# Shaping an antibody against a VgrG/Pvc8 protein

The surface this antibody covers is a stretch of strands and neighbouring loops, where hydrophobic side chains lie among charged ones. It belongs to a contractile injection system protein of the VgrG/Pvc8 family from Aeromonas salmonicida, possibly a single domain of it.

Target: MAQSTGLQFTVKVGALADSTFVVASFKLEEGLNRPFNLKLEVASHQPDIDFGAVLDQPCELLVWYNGELQRRVCGVVSEFAQGDSGFRRTRYSLEVKPALWRLSLRQ

Starting antibody Fv: VH: QVQLVQSGAEVKKPGSSVKVSCKASGGSLRDHLVSWVRQAPGQGLEWMGGILLIFGVTNYAQKFQGRVTITADESTSTAYMELSSLRSEDTAVYYCARDISSPLGTFDIWGQGTMVTVSS VL: DIQMTQSPSTLSASVGDRVTITCRASRDDVIFAAWYQQKPGKAPKLLIYLADTLQSGVPSRFSGSGSGTEFTLTISSLQPDDFATYYCQQTGRSYNVTFGGGTKVEIK

The predicted pose of the binder on its target:
């Protein structure tokens, strides 16, 4: 649980520790009659995070206020990329789609 | 090109309230953190709080908790800041600003500012 | 919560000088840092975000660096257009925003 006051954002990915990523930015793209797409930019003290620990894994973006959960966006990681290192952290990009996205890949 | 246009200057008496508007044109506020930052004459920048419209969540600086209310209307792409129980120390230029991408909190688009003067 | 101490508060320099402005956070809880330029009567302008990323349209003479509690804005060769007040900004783990006190750069 978040122990901070105010607004906080956390992200959980697969079996990775909850402290692995810090949310830098997100964009939730939604449309009439189409599945959501969540784009995340995150930072981690861990360089070279294994793609297999992230890709195709469950992912949750959680929004907290004063330790109380306000919103939850859940899906599976469809894309994962490692970006630049800066501010003593490595940046990563994730795309997250609804679980049903996997069914479309069989086509 | 997104622009933020704020309501005009106001002169207020101590003890009253002020509500400043901030309208986005050329884009939406829905996917952004919209914040309010004030600057008293000759002083630095002071963050007051912000609203993240997509989730309906506000965050206020501790100094302003209880006196400031930040709201928004998605249908008109307009954010509002209301400050109550005004004092002379609240005389300042009030800016709205939109972050570069939520929730990064670094502001690349700023309104023109609204001067609020509190005097007897 | 986090205090940002910016130094110096005022700086006089000549065109062509290398100028360095420093911000120090009261504790190591800063996630993101940014730098702004403000000219009289105008809204602030974003120069640097994520501590060292140059905003589009900002001249390359501006650079940012730092980690932990200490952040630096450098102007490699001061130009007449750089007369302004500069502010650092942090975003902490609670996503609250704090600005430094500002540095007024005066051209001799």
């Amino acid at each position: 649980m978040a122990q901070s006051t105010g607004l906080q954002f956390t992200v959980k990915v697969g079996a990775l520790a909850d402290s692995t990523f810090v949310v830098a930015s997100f964009k939730l793209e939604e449309g009439l009659n189409r599945p959501f797409n969540l784009k995340l930019e995150v930072a981690s003290h861990q360089p070279d995070i294994d793609f297999g620990a992230v890709l195709d894994q469950p992912c949750e973006l959680l929004v907290w206020y004063n330790g109380e959960l306000q919103r939850r966006v859940c899906g599976v990681v469809s894309e994962f990329a490692q970006g630049d290192s800066g501010f003593r952290r490595t940046r990563y990009s994730l795309e997250v789609k609804p679980a049903l996205w996997r069914l479309s890949l069989r086509q | 090109q997104v622009q933020l246009v704020q309501s005009g200057a106001e002169v207020k008496k101590p003890g009253s309230s002020v509500k400043v508007s901030c309208k986005a044109s050329g884009g939406s506020l829905r996917d952004h953190l919209v914040s309010w930052v004030r600057q008293a004459p000759g002083q630095g920048l002071e963050w007051m709080g912000g609203i993240l419209l997509i989730f309906g969540v506000t965050n206020y600086a501790q100094k302003f908790q209880g006196r400031v209310t930040i709201t928004a209307d998605e249908s008109t792409s307009t954010a509002y800041m209301e400050l109550s129980s005004l004092r002379s120390e609240d005389t300042a230029v009030y800016y709205c600003a939109r972050d570069i991408s939520s929730p990064l909190g670094t502001f690349d688009i700023w309104g023109q500012g609204t001067m609020v003067t509190v005097s007897s | 919560d986090i205090q940002m101490t910016q130094s110096p508060s005022t700086l006089s320099a000549s065109v062509g000088d290398r100028v360095t402005i420093t911000c120090r956070a009261s504790r190591d809880d800063v996630i993101f840092a940014a730098w702004y330029q403000q000219k009289p009567g105008k809204a602030p302008k974003l120069l640097i975000y994520l501590a060292d990323t140059l905003q589009s349209g900002v001249p390359s003479r501006f650079s940012g660096s730092g980690s932990g509690t200490e952040f630096t804005l450098t102007i490699s060769s001061l130009q007449p257009d750089d007369f302004a007040t500069y502010y650092c900004q942090q975003t902490g783990r609670s996503y609250n925003v704090t600005f430094g006190g500002g540095t007024k750069v005066e051209i001799k």

All structures and outcomes here are computed, not measured. Numbering runs sequentially along each chain, and antibody residues are marked heavy or light. Each step alters the parent sequence, the best design up to that point.

## 1. Heavy V57I

Heavy Val57, in CDR-H2, rests against target Leu7 and Gln70. What does one more carbon do?

Result: The modelled interface improves, and the swap is kept. Isoleucine holds both contacts and adds target Tyr65, probably through its longer reach.

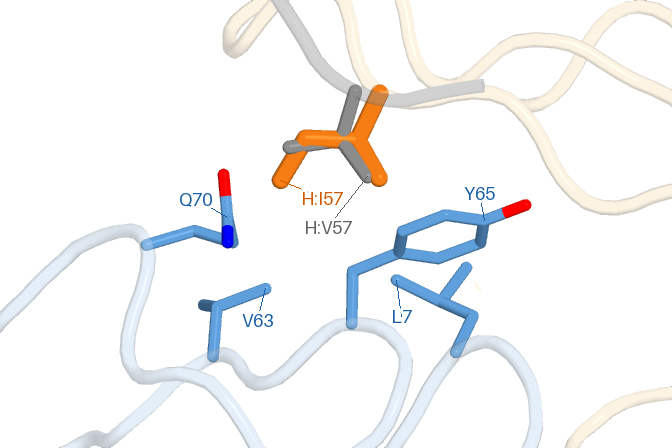
Heavy V57I beside target Leu7, Tyr65 and Gln70, with the old side chain gray, the new one orange and the target's residues blue. Only one of the repeated predictions is pictured each time, with dashes for its possible hydrogen bonds; only those that persist from model to model count as bonds in the text.

## 2. Heavy F55Y/I57S

Heavy Phe55 nestles among target Phe26, Leu28, Val63 and Arg71, while heavy Ile57 meets Leu7, Tyr65 and Gln70. How do two hydroxyls fare here?

Result: Predicted affinity is far lower, and the parent sequence stays. No reliable pose emerges, so polar groups may suit this greasy patch poorly.

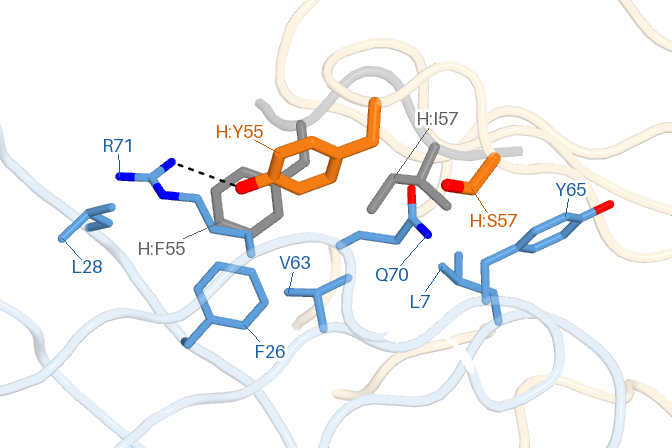
Heavy F55Y/I57S with target Leu7, Phe26, Leu28, Val63 and Tyr65.

## 3. Heavy L104F

Heavy Leu104, in CDR-H3, lies against target Ala24, and their backbones share a hydrogen bond. What happens with a ring?

Result: The calculation disfavors it. Phenylalanine only grazes Ala24, and both the backbone bond and a salt bridge from light Asp52 to target Arg91 disappear. The ring seems to fit poorly in this arrangement of the loops.

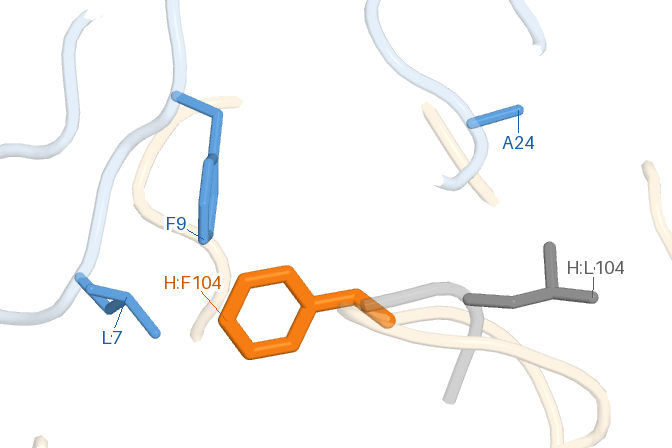
Heavy L104F near target Leu7, Phe9 and Ala24.

## 4. Heavy F55Y

Heavy Phe55 contacts target Phe26, Leu28, Val63 and Arg71. What does its hydroxyl-bearing relative do alone?

Result: The modelled interface deteriorates sharply, again without a dependable pose. This swap is enough to account for step 2, perhaps because the hydroxyl would be buried without a partner.

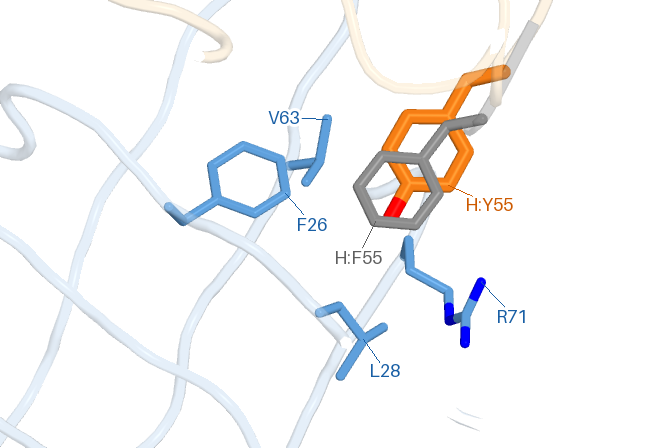
Heavy F55Y among target Phe26, Leu28, Val63 and Arg71.

## 5. Heavy F55E and light V30W

Heavy Phe55 has target Arg71 beside its hydrophobic partners, and light Val30 brushes target Arg89. How do an acid and a large ring compare?

Result: Predicted affinity is lower. Heavy Glu55 pairs with Arg71 but gives up the hydrophobic contacts, and heavy Arg30 loses its salt bridge to target Glu30. Light Trp30 spreads over target Val22, Ala43, Ser44, His45 and Arg89, which apparently does not compensate.

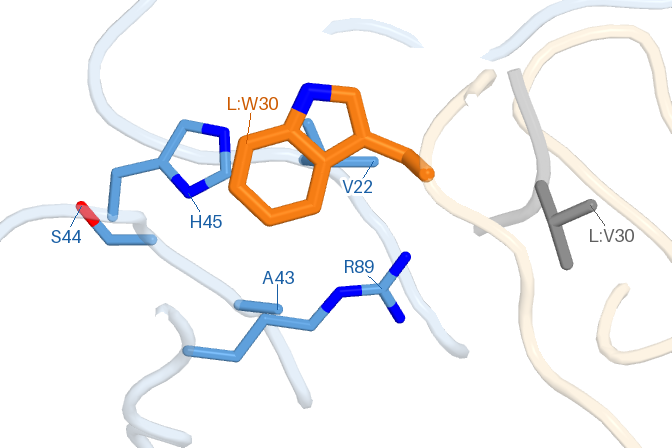
Light V30W near target Val22, His45 and Arg89, with the old binder laid onto the new pose.

## 6. Heavy R30Q and light L50H

Heavy Arg30 forms a salt bridge with target Glu30. Light Leu50 lies against target Arg91 and makes a backbone hydrogen bond to it. What follows from glutamine and histidine?

Result: The pair is disfavored by the calculation. Heavy Gln30 finds no lasting partner, and light His50 keeps only the packing. The bridge from light Asp52 and the backbone bond from heavy Leu104 also go, so either swap could be responsible.

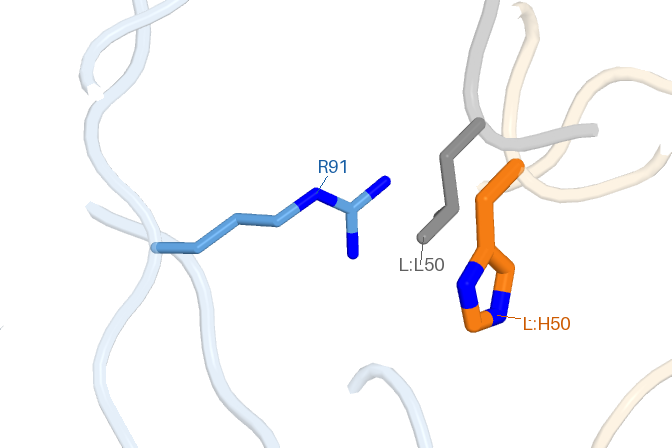
Light L50H beside target Arg91.

## 7. Heavy P103E and light S94N

Heavy Pro103 sits against target Phe9, Val23, Ser25 and Phe26, while light Ser94 skims Thr5, Leu7 and Gln8. What comes of an acid and an amide?

Result: Predicted affinity is higher, and both swaps carry forward. Heavy Glu103 bridges to target Arg91, while light Asn94 stays peripheral. Heavy Ser102 loses its backbone bond to target Phe26, but heavy Ser101 and Ser102 gain bonds to Ser25 and Arg91, respectively. Removing proline may let the loop resettle, though neither swap is tested alone.

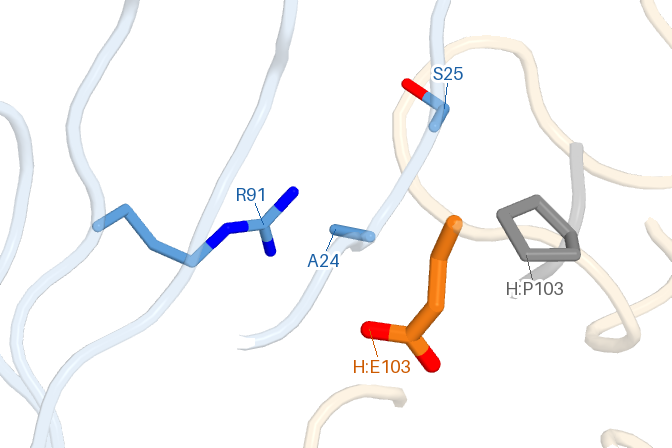
Heavy P103E with target Ala24, Ser25 and Arg91, the old binder laid onto the new pose.

## 8. Heavy R30S and light F32Y

Heavy Arg30 binds target Glu30 and the backbone of Leu28, and light Phe32 covers target Ala24. How do serine and tyrosine compare?

Result: The calculation strongly disfavors them. Light Tyr32 adds hydrogen bonds to the backbone of target Val23 and Ala24, but heavy Ser30 holds nothing steadily. As in step 6, the missing salt bridge is a plausible cost.

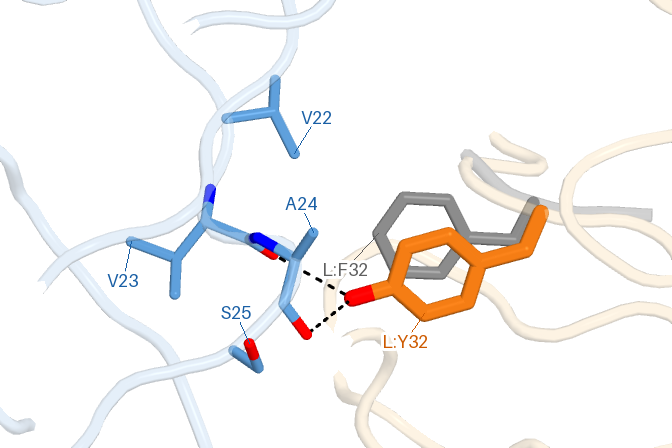
Light F32Y near target Val22, Val23, Ala24 and Ser25.

## 9. Heavy L104F and light Y95S

Heavy Leu104 now touches target Phe9, Ser25 and Phe26 and bonds to the Ala24 backbone. Light Tyr95 meets target Leu7, Phe9 and the Val23 backbone. What if one position gains a ring as the other loses one?

Result: The modelled interface improves, and both swaps join the parent sequence. Heavy Phe104 keeps the leucine's contacts, while light Ser95 hydrogen-bonds to the target Leu7 backbone. The contrast with step 3 suggests that phenylalanine needs the resettled loop, the room vacated by tyrosine, or both.

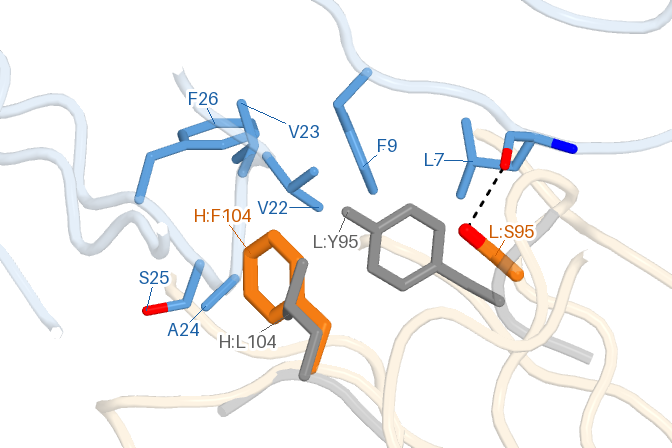
Heavy L104F and light Y95S with target Leu7, Phe9, Ala24 and Phe26.

## 10. Heavy D31N/L33I

In CDR-H1, heavy Asp31 lies against target Lys27, and heavy Leu33 against target Leu7. What do two conservative swaps change?

Result: The calculation favors them, and both are kept. Heavy Asn31 retains Lys27 and bonds to the target Leu28 backbone, a bond that heavy Arg30 loses. Heavy Ile33 only brushes Leu7 and Phe9, but heavy Ile54 and Asn59 gain target Phe26 and Tyr65. The benefit may be partly indirect and cannot be assigned to one swap.

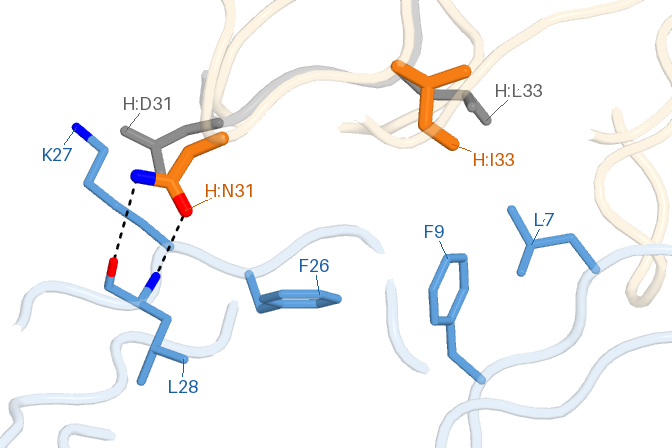
Heavy D31N/L33I near target Leu7, Phe9, Lys27 and Leu28.

## 11. Light F32Y/S95Y

Light Phe32 rests on target Ala24, and light Ser95 bonds to the target Leu7 backbone. How do two tyrosines fare?

Result: Predicted affinity is much lower. Both tyrosines reach the target Val23 backbone, but light positions 94 and 95 lose their bonds to Leu7. The ring at 95 probably pushes CDR-L3 off that strand.

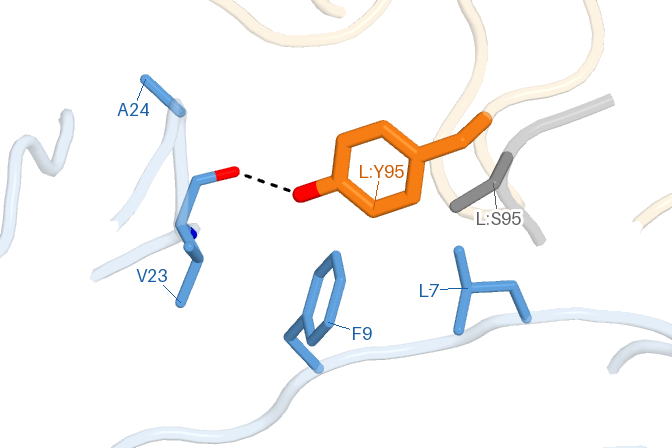
Light S95Y with target Leu7, Phe9, Val23 and Ala24.

## 12. Light F32Y

Light Phe32 touches target Ala24. What does this tyrosine do alone?

Result: Predicted affinity is about the same, and the parent sequence stays. Light Tyr32 makes no stable contact. This points to light S95Y as the main cost in step 11 and, less directly, to heavy R30S in step 8.

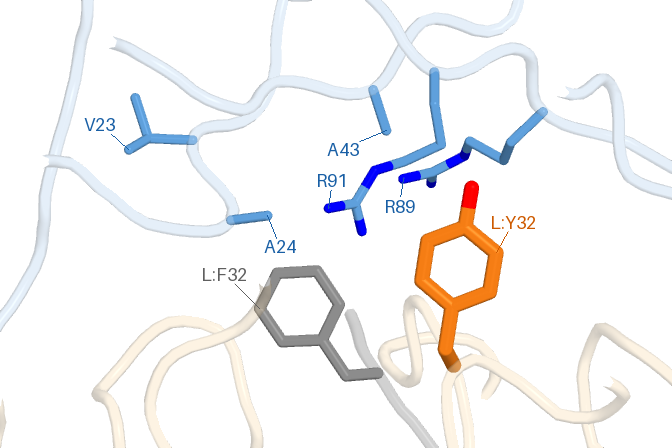
Light F32Y near target Val23, Ala24, Arg89 and Arg91.

## 13. Heavy F104P and light S95Y

Heavy Phe104 lies on target Phe9, Ser25 and Phe26 and bonds to the Ala24 backbone, while light Ser95 holds target Leu7. What happens with proline and tyrosine?

Result: The modelled interface deteriorates greatly, leaving no trustworthy pose. Proline lacks a backbone NH and may break the pairing with Ala24, but the tyrosine is already suspect.

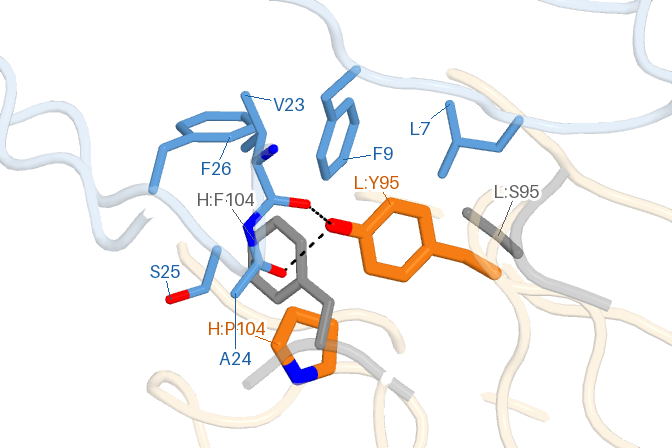
Heavy F104P and light S95Y with target Leu7, Phe9, Ala24 and Phe26.

## 14. Heavy F55Q/S102L

Heavy Phe55 contacts target Phe26, Leu28, Val63 and Arg71, and heavy Ser102 makes backbone hydrogen bonds with target Ser25 and Arg91. What if the first turns polar and the second hydrophobic?

Result: The pair is heavily disfavored by the calculation. Heavy Gln55 retains only Arg71, and heavy Leu102 gains target Glu41 but drops Ser25. Emptying the hydrophobic patch is a likely cause, though the leucine may contribute.

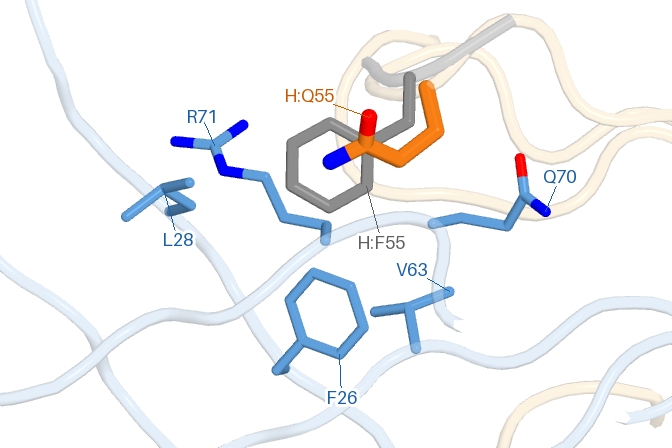
Heavy F55Q among target Phe26, Leu28, Val63 and Arg71.

## 15. Heavy T106V

Heavy Thr106 has no regular partner on the target. Does exchanging its hydroxyl for a methyl matter?

Result: The modelled interface is essentially unchanged, and threonine stays. Valine is similar in shape and likewise makes no steady contact.

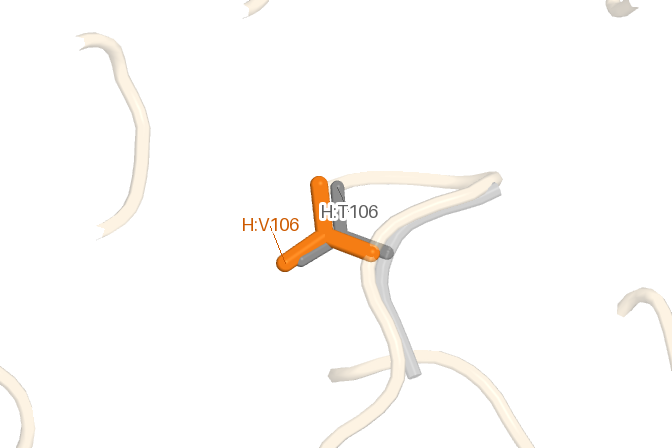
Heavy T106V, with no target residue close enough to draw.

## 16. Heavy I33V

Heavy Ile33 lightly touches target Leu7 and Phe9. What does one carbon fewer do?

Result: Predicted affinity is far lower. Valine loses those touches, heavy Asn59 leaves target Tyr65, and light Asn94 leaves target Gly6. Such small changes hardly explain the size of the drop; isoleucine may support the surrounding loops.

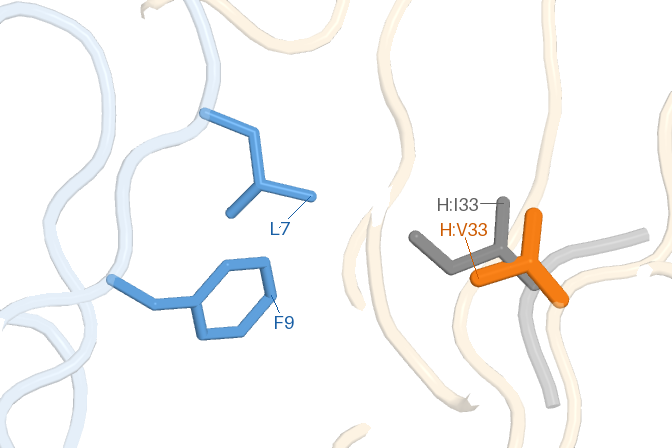
Heavy I33V near target Leu7 and Phe9.

## 17. Heavy I54W/T58W

Heavy Ile54 sits against target Phe26 and Leu28, and heavy Thr58 grazes target Tyr65. How does CDR-H2 respond to two tryptophans?

Result: The calculation disfavors them by a wide margin and finds no convincing pose. Crowding is plausible, from either ring or both.

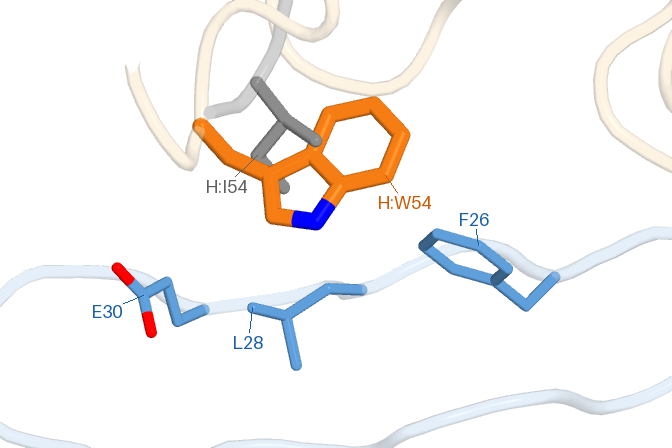
Heavy I54W near target Phe26, Leu28 and Glu30.

## 18. Heavy E103L

In the current parent sequence, heavy Glu103 merely brushes target Ala24 and Ser25. What does leucine make of this position?

Result: Predicted affinity holds roughly level, and glutamate stays. Leucine settles against Ala24, and light Asp28 gains a salt bridge to target Arg88. The charge at heavy 103 therefore seems dispensable here.

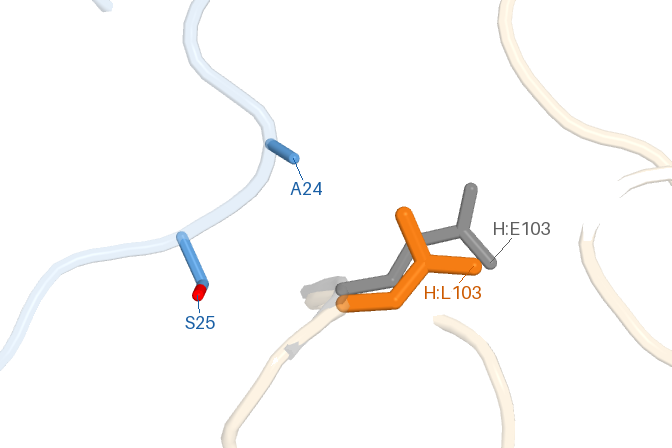
Heavy E103L beside target Ala24 and Ser25.

## What this target wants

The best design comes from step 10 and carries heavy D31N/L33I/V57I/P103E/L104F and light S94N/Y95S. Its modelled pose is confident, and its predicted affinity is far higher than at the start.

Final antibody Fv: VH: QVQLVQSGAEVKKPGSSVKVSCKASGGSLRNHIVSWVRQAPGQGLEWMGGILLIFGITNYAQKFQGRVTITADESTSTAYMELSSLRSEDTAVYYCARDISSEFGTFDIWGQGTMVTVSS VL: DIQMTQSPSTLSASVGDRVTITCRASRDDVIFAAWYQQKPGKAPKLLIYLADTLQSGVPSRFSGSGSGTEFTLTISSLQPDDFATYYCQQTGRNSNVTFGGGTKVEIK

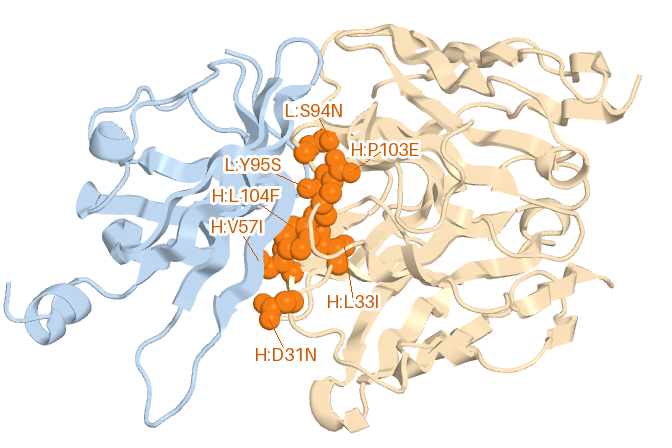
The final complex, with the target pale blue, the binder pale orange and side chains that differ from the start as orange spheres.

The predictions favor a hydrophobic CDR-H2: phenylalanine at heavy 55 against target Phe26, Leu28 and Val63, flanked by heavy Leu52, Ile54 and Ile57. They also favor bonds to the target's backbone, from heavy Asn31 to Leu28, heavy Phe104 to Ala24, and light Asn94 and Ser95 to Leu7. Phenylalanine at heavy 104 is favored in the later design, alongside a small residue at light 95. Heavy 30 appears to need arginine opposite target Glu30, and heavy 33 does much better with isoleucine than valine.

The calculations argue against polar replacements at heavy 55, even tyrosine, against paired tryptophans at heavy 54 and 58, and against restoring tyrosine at light 95, with or without proline at heavy 104. Light 32, heavy 103 and heavy 106 tolerate the single swaps tried in the best design, with no clear predicted gain.